Side-chain replacements in a minibinder against a bacterial winged helix-turn-helix regulator

The starting design is a helical, 71-residue minibinder modeled against a bacterial winged helix-turn-helix transcriptional regulator. All structures and effects on binding here are computed, and none has been tested experimentally.

Target: MSGKPNAGQLWIVLARCHRALSLLVERSVASAGLGLSDFMILEALLHKGPLTIGEIQTKVLLASGSMTAAADRLERKGCIVRKPDAHDRRAKVLELTREGKKLMTRIFGRHMAELESWMSVLSHKEMEEVYTTLKKLGLHSAAIYEAGDATPQAATENRERHNTQQKGTS

Starting design: MTNFEEYTFSQLMQEVEKRFGEDLLIAIADASEEELDEMIEAAENNEELSEDDRFLLAVYIKQMKQLKYGW

The binder's T8, F9, S10 and M13, around the start of helix 1, lie along the target helix carrying G109, M112, A113 and E116. On binder helix 2, I26 and D30 meet target K101, K102 and T105, while A29 touches target L46. Helix 4 sets L67 against target F108 and K68 beside target H47 and K48, and the terminal W71 rests on target K135, G138 and L139.

Each design is compared with the template, the best sequence so far, which begins as the starting design. Replaced residues are always the binder's, and the partners they contact are the target's.

1. I26V+D30T+E47P. I26 packs against K101, K102 and T105, D30 forms a salt bridge with K101, and the binder's E47 sits in a loop without steady contact. The design ranks better and becomes the template. V26 keeps the same partners, T30 touches K101 without the bridge, and binder F9 and M13 now reach target F108. Smaller side chains may let the binder settle closer, or proline may stiffen the loop, but these effects cannot be separated.

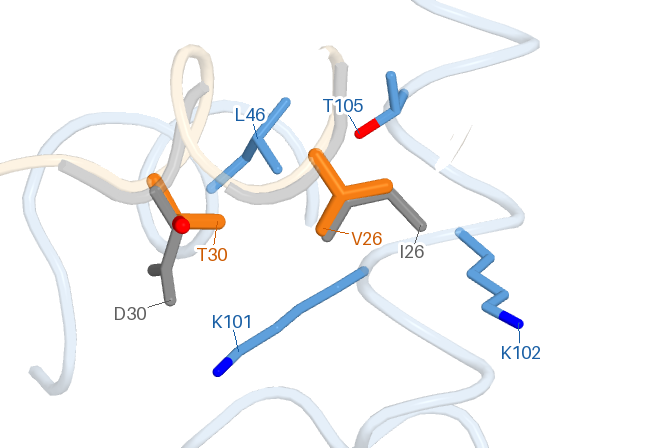
I26V and D30T near target L46, K101, K102 and T105, with old side chains gray, new ones orange and target residues blue. Throughout, dashed lines are the polar contacts of just the one model drawn; a bond that most other predictions lack is treated as absent in the text.

2. E22Q+K68S+W71Q. E22 pairs with R106, K68 contacts H47 and hydrogen-bonds through its backbone to K48, and W71 lies on K135, G138 and L139. Predicted affinity is far lower. The model cannot place this binder reliably, so any explanation is tentative, though losing a charge pair and two large side chains together could be costly.

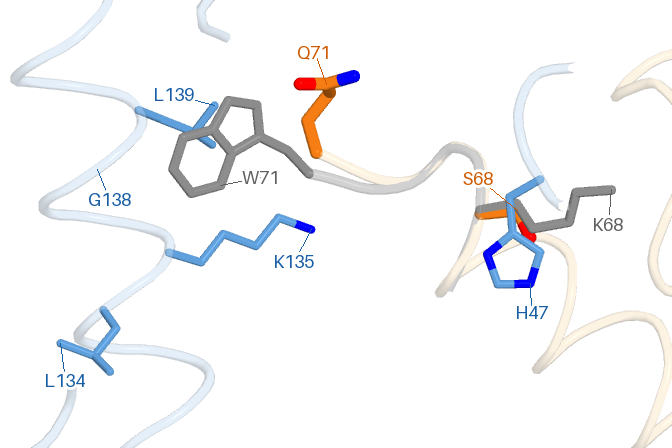
W71Q and K68S, laid onto the earlier design's pose, near target H47, K135, G138 and L139.

3. M13F+V26Y+A29F+Q66W. M13 touches F108 and G109, V26 sits against K101, K102 and T105, A29 meets L46, and Q66 grazes Y131 and K135. This combination ranks far worse. F13 keeps its partners, F29 adds H47, T105 and F108, and W66 hydrogen-bonds to Y131. However, Y26 holds only K101, and binder E22 loses its bridge to target R106. The added rings may shift helix 2 out of position.

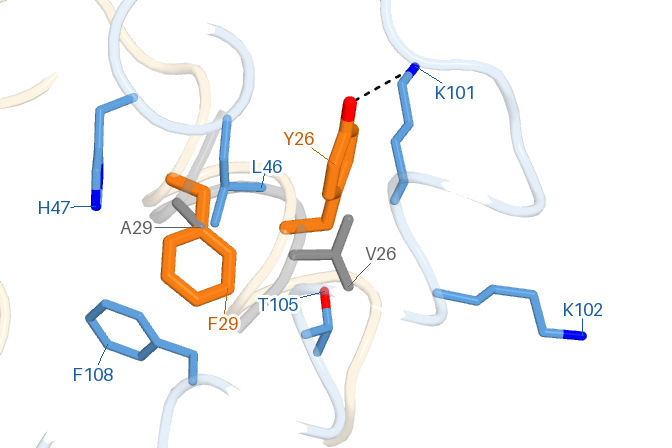
A29F and V26Y with target L46, H47, K101, K102, T105 and F108.

4. A29M+D52E+M64R+Y69E. A29 touches L46, M64 only brushes F108, Y69 brushes H47, and D52 has no lasting partner. The design is predicted to bind more tightly and takes over as template. M29 spans L46, T105 and F108, while R64 hydrogen-bonds to H47 and the L46 backbone. Binder L25 gains target T105, although binder M13, K68 and W71 lose some packing. With E52 and E69 making no steady contact, the likeliest contributors are a flexible methionine filling a largely nonpolar patch and an arginine long enough to reach polar partners.

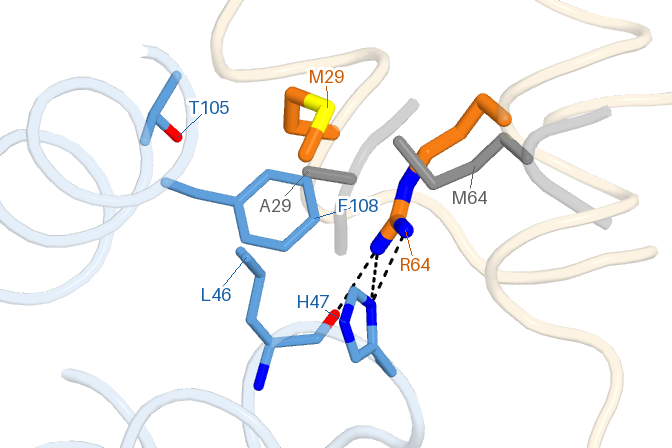
A29M and M64R with target L46, H47, T105 and F108.

5. S10A+K68Y+E69W. S10 contacts M112 and A113 and bonds to E116 through both hydroxyl and backbone. K68 bonds to the H47 backbone and to K48, and E69 is free. The replacements are expected to reduce affinity sharply. W69 spreads over A44, H47, K48 and K59, but Y68 hardly engages, A10 keeps only A113, and binder T8 loses its bond to target E116. The new packing apparently cannot repay the lost hydrogen bonds.

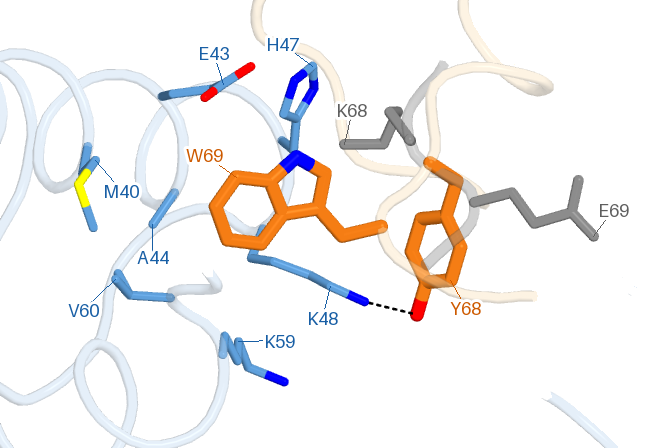
E69W and K68Y near target A44, H47, K48 and K59, with the old binder laid onto the new pose.

6. F55L+K68W+W71E. K68 bonds to H47 and K48, while neither F55 nor, in this template, W71 has a steady partner. The result ranks worse. W68 lies against E43, L46, H47 and F108, and E71 bonds to H47, but binder R64 loses both its hydrogen bonds and binder F9 leaves target F108. The bulky indole may be crowding the arginine out.

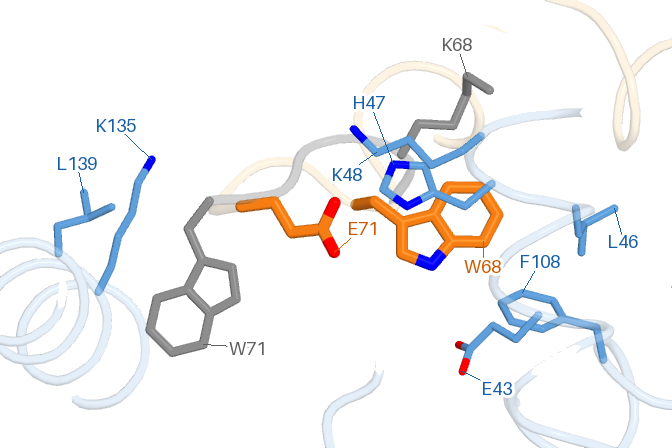
W71E and K68W near target E43, L46, H47, K48 and F108.

7. F9V+E22R+L25H+R64Q. F9 covers F108 and M112, E22 now only skims K102 and R106, L25 touches T105, and R64 bonds to L46 and H47. Predicted binding is greatly diminished. V9 keeps M112 but misses F108, H25 and Q64 have no steady partners, and binder V26 slips off target K101 and K102. Shorter side chains at 9 and 64 probably lack the reach, and R22 brings positive charge to an already basic surface.

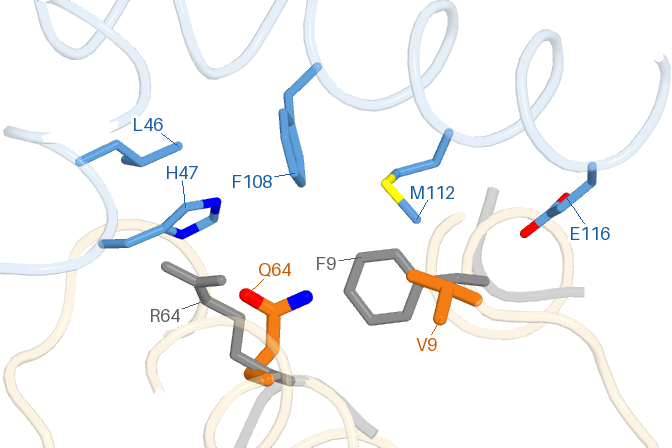
F9V and R64Q with target L46, H47, F108, M112 and E116.

8. T8S+D23E+R64E+E69R. T8 bonds to and packs against E116, D23 grazes K102, R64 bonds to L46 and H47, and E69 is unpaired. The design ranks well below the template. S8 preserves the E116 contacts, E23 and R69 contribute little, and E64 scarcely meets H47. Glutamate cannot donate a hydrogen bond to a backbone carbonyl as arginine can, making it the main suspect. Binder F9 also loses target F108.

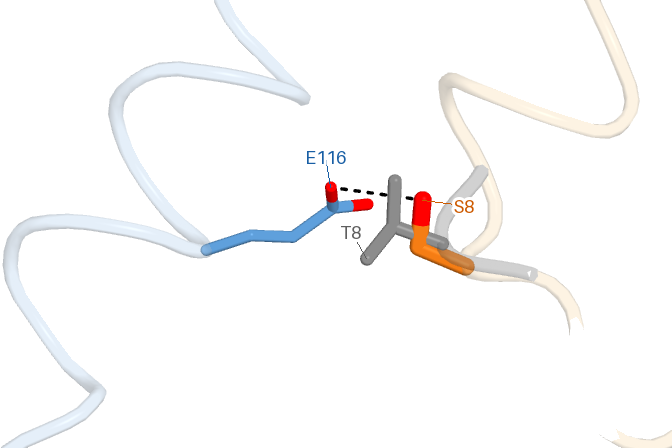
T8S beside target E116.

9. F9Y+L25Y+K68E+G70L. F9 sits on F108 and M112, L25 on T105, and K68 bonds to H47 and K48, while G70 has no regular contact. Much weaker binding is predicted. Y25 gains a bond to the T105 backbone, but Y9 loses F108, E68 gives up the lysine's bonds, and L70 merely brushes K135. Binder V26 also leaves target K101 and K102. These scattered losses suggest a poorer overall fit.

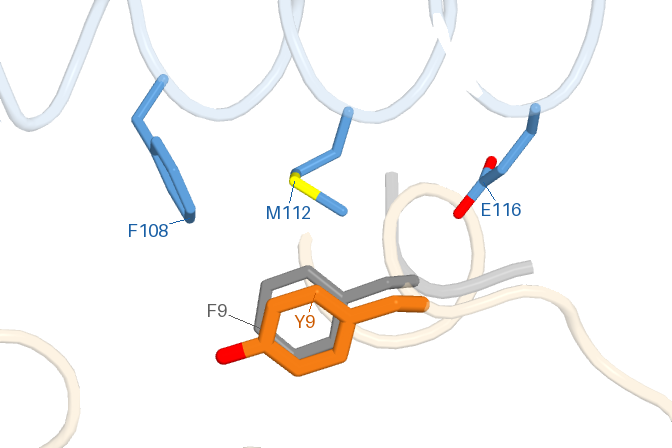
F9Y with target F108, M112 and E116.

10. V26A+K68Y+E69F. V26 contacts K101, K102 and T105, K68 bonds to H47 and K48, and E69 makes no steady contact. Predicted affinity drops steeply. A26 retains only T105, Y68 trades hydrogen bonds for packing on the same residues, and F69 just reaches K48. Alanine is probably too small to cover the nonpolar stems of the target lysines, though it may not be the only cause.

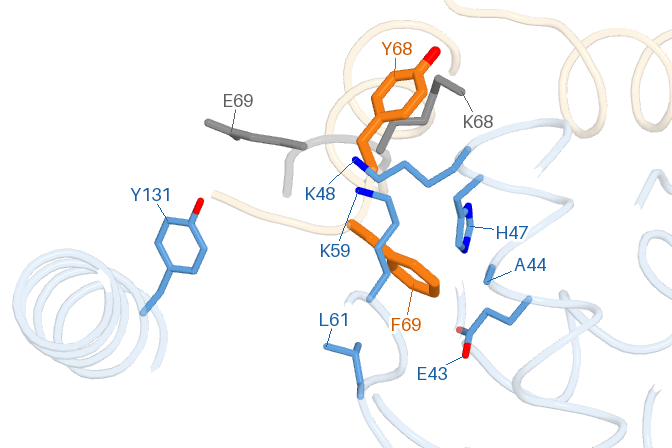
K68Y and E69F near target E43, A44, H47, K48 and K59.

11. F9M+S10H+L25E. F9 and S10 both touch M112 and bond to E116, with F9 also on F108 and S10 on A113. L25 rests on T105. This design ranks far worse. E25 still touches T105, but M9 hardly meets M112, H10 lies on G109 and A113, and the hydrogen bonds from binder positions 8, 9 and 10 to target E116 all vanish. That glutamate seems to cap the start of helix 1, an arrangement suited to a small hydroxyl side chain at 10.

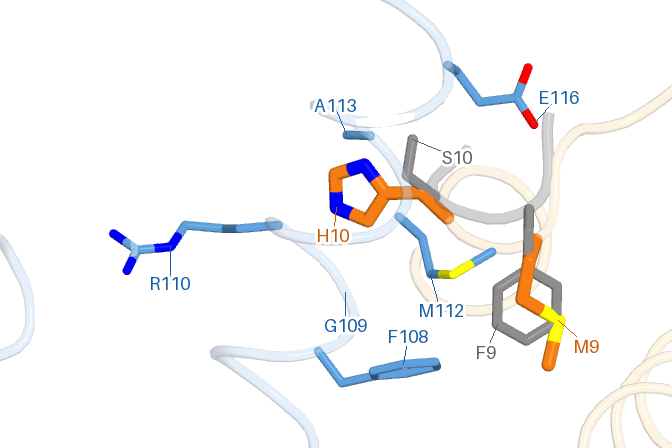
S10H and F9M with target F108, G109, M112, A113 and E116.

12. L25D+V26F+L67M+G70L. L25 meets T105, V26 meets K101, K102 and T105, L67 meets F108, and G70 is free. These replacements are predicted to diminish binding. F26 keeps the valine's partners, M67 adds H47, and L70 skims Y131 and K135. D25 loses T105, and binder M29 comes off target L46, so looser nonpolar packing along helix 2 may be responsible.

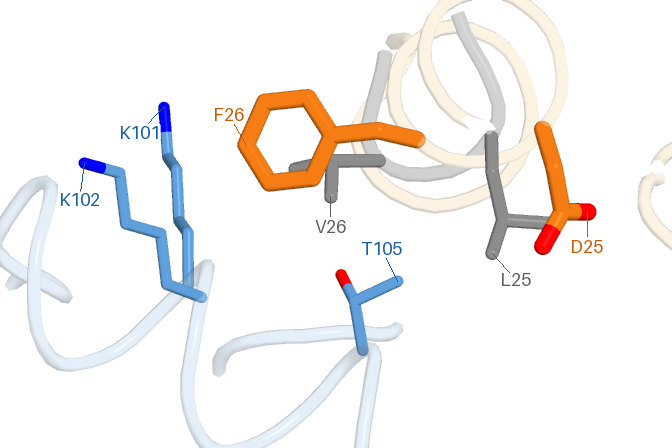
V26F and L25D with target K101, K102 and T105.

13. Q11E+A58V+I61L+R64M. Of the old residues, only R64 holds the target steadily, through L46 and H47. Predicted affinity is much lower. None of the new side chains makes a lasting contact. Binder E33 gains a salt bridge to target K48, but binder F9 loses F108 and S10 loses M112. Methionine cannot reproduce arginine's hydrogen bonds, which is the simplest explanation, although changes within the binder could also matter.

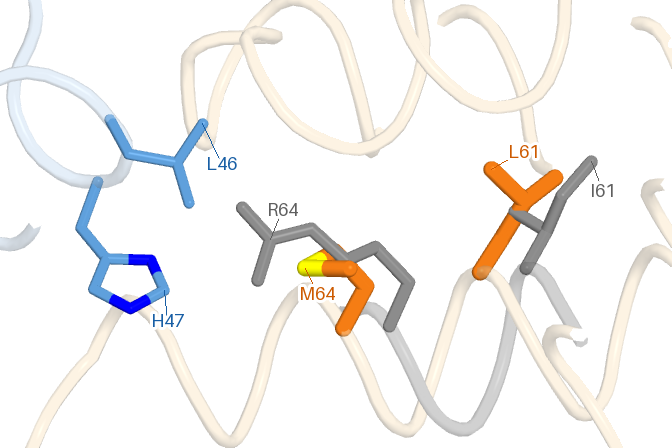
R64M and I61L near target L46 and H47.

14. F9Q+R64Y+E69V. F9 packs against F108 and M112, R64 bonds to L46 and H47, and E69 has no partner. The design is predicted to bind far more weakly. Q9 keeps M112 and its backbone bond to E116 but loses F108. Y64 bonds to H47 without holding the L46 backbone, and V69 makes only glancing contact. Each of the first two appears to do just part of its predecessor's job.

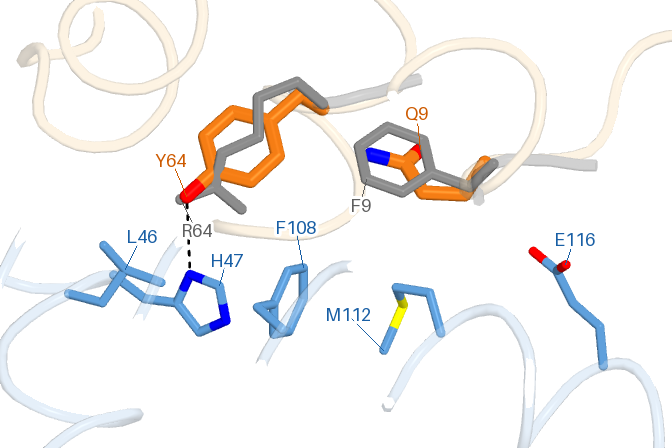
F9Q and R64Y with target L46, H47, F108, M112 and E116.

15. D23E+K68Y+E69S. D23 lightly touches K102, K68 bonds to H47 and K48, and E69 is unengaged. This one ranks worse. Y68 bonds to E43 and packs against H47 and F108, but the lysine's bonds go, as does the one from binder R64 to target H47. E23 and S69 have no steady partners. As in design 6, a ring at 68 seems to disturb the neighboring arginine.

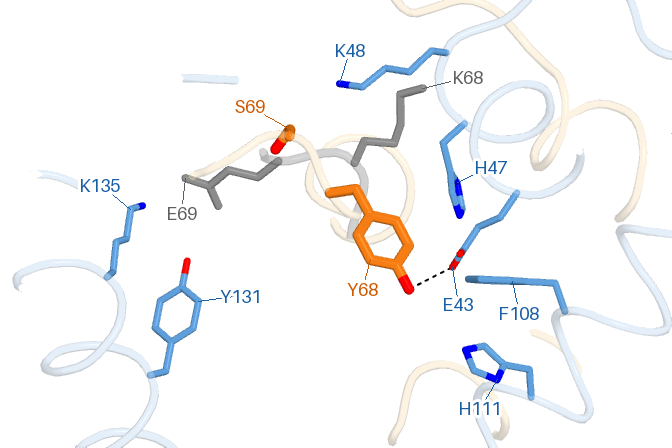
K68Y and E69S near target E43, H47, K48 and F108.

16. A58V+Y60F+W71F. None of these residues contacts the target steadily in the template. The combination is expected to enhance affinity and becomes the new template. F71 nestles among E43, A44, H47, K48, K59 and L61, where a compact phenyl ring may fit better than an indole. V58 and F60 stay off the interface but could help the binder's own packing, so F71 cannot take sole credit.

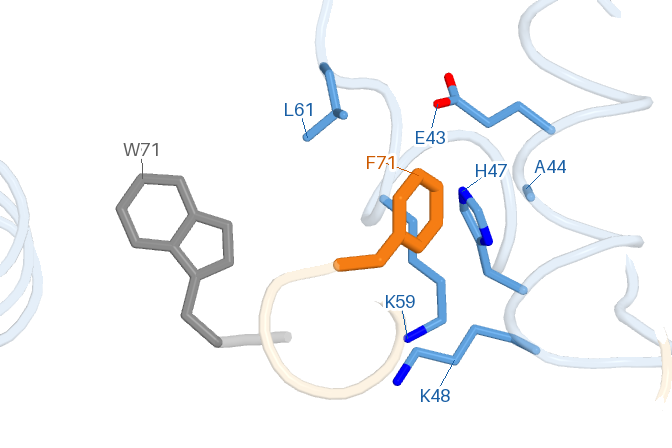
W71F among target E43, A44, H47, K48, K59 and L61, with the old binder laid onto the new pose.

17. F9Q+E22F+F71Q. F9 covers F108 and M112, E22 again forms a salt bridge with R106, and F71 occupies the pocket beside H47 and K48. The design ranks far worse. No dependable binding pose emerges, so new contacts cannot be assigned. Removing rings from both ends of the interface, along with the charge pair, plausibly leaves too little to hold it.

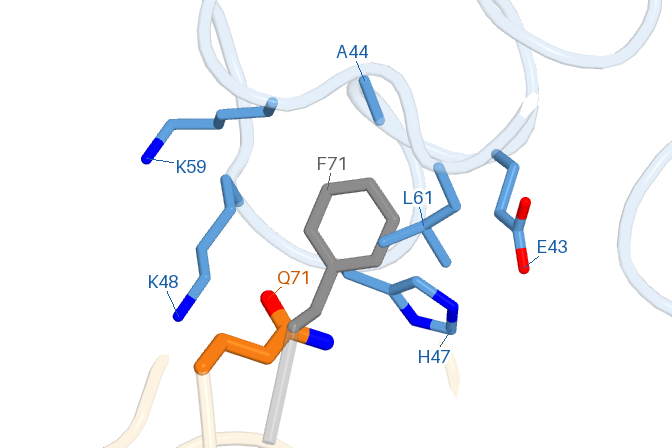
F71Q, laid onto the earlier design's pose, near target E43, A44, H47, K48, K59 and L61.

The best overall is design 16, which ranks far better than the start and has a confidently predicted interface. It carries I26V+D30T+E47P, A29M+D52E+M64R+Y69E and A58V+Y60F+W71F.

Final design: MTNFEEYTFSQLMQEVEKRFGEDLLVAIMTASEEELDEMIEAAENNPELSEEDRFLLVVFIKQRKQLKEGF

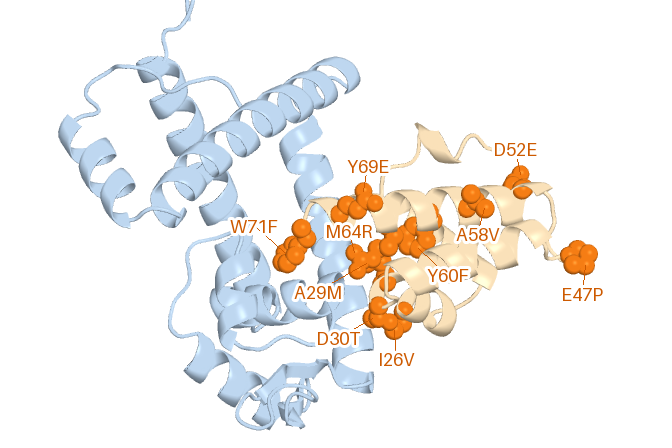
The whole final complex, with the target pale blue, the binder pale orange and side chains that differ from the start as orange spheres.

Since every design combines replacements, the preferences at single positions are inferences. At the start of binder helix 1, the predictions favor small hydroxyl side chains at 8 and 10 for target E116, and phenylalanine at 9 across target F108 and M112. Along helix 2, they favor E22 opposite target R106, moderately sized nonpolar L25 and V26 against the target's K101, K102 and T105 patch, and a flexible M29 reaching target L46 and F108. At the far end, they favor R64 and K68 hydrogen-bonding to the target's L46 to K48 segment, L67 on target F108, and F71 in the pocket lined by target A44, H47, K48, K59 and L61.

The predictions disfavor designs that replace binder F9, S10, R64 or K68, put a charge at 25, or swap V26 for alanine or a ring. Above all, they argue against gaining aromatic contact at the expense of the hydrogen bonds to target E116 and the L46 to K48 segment.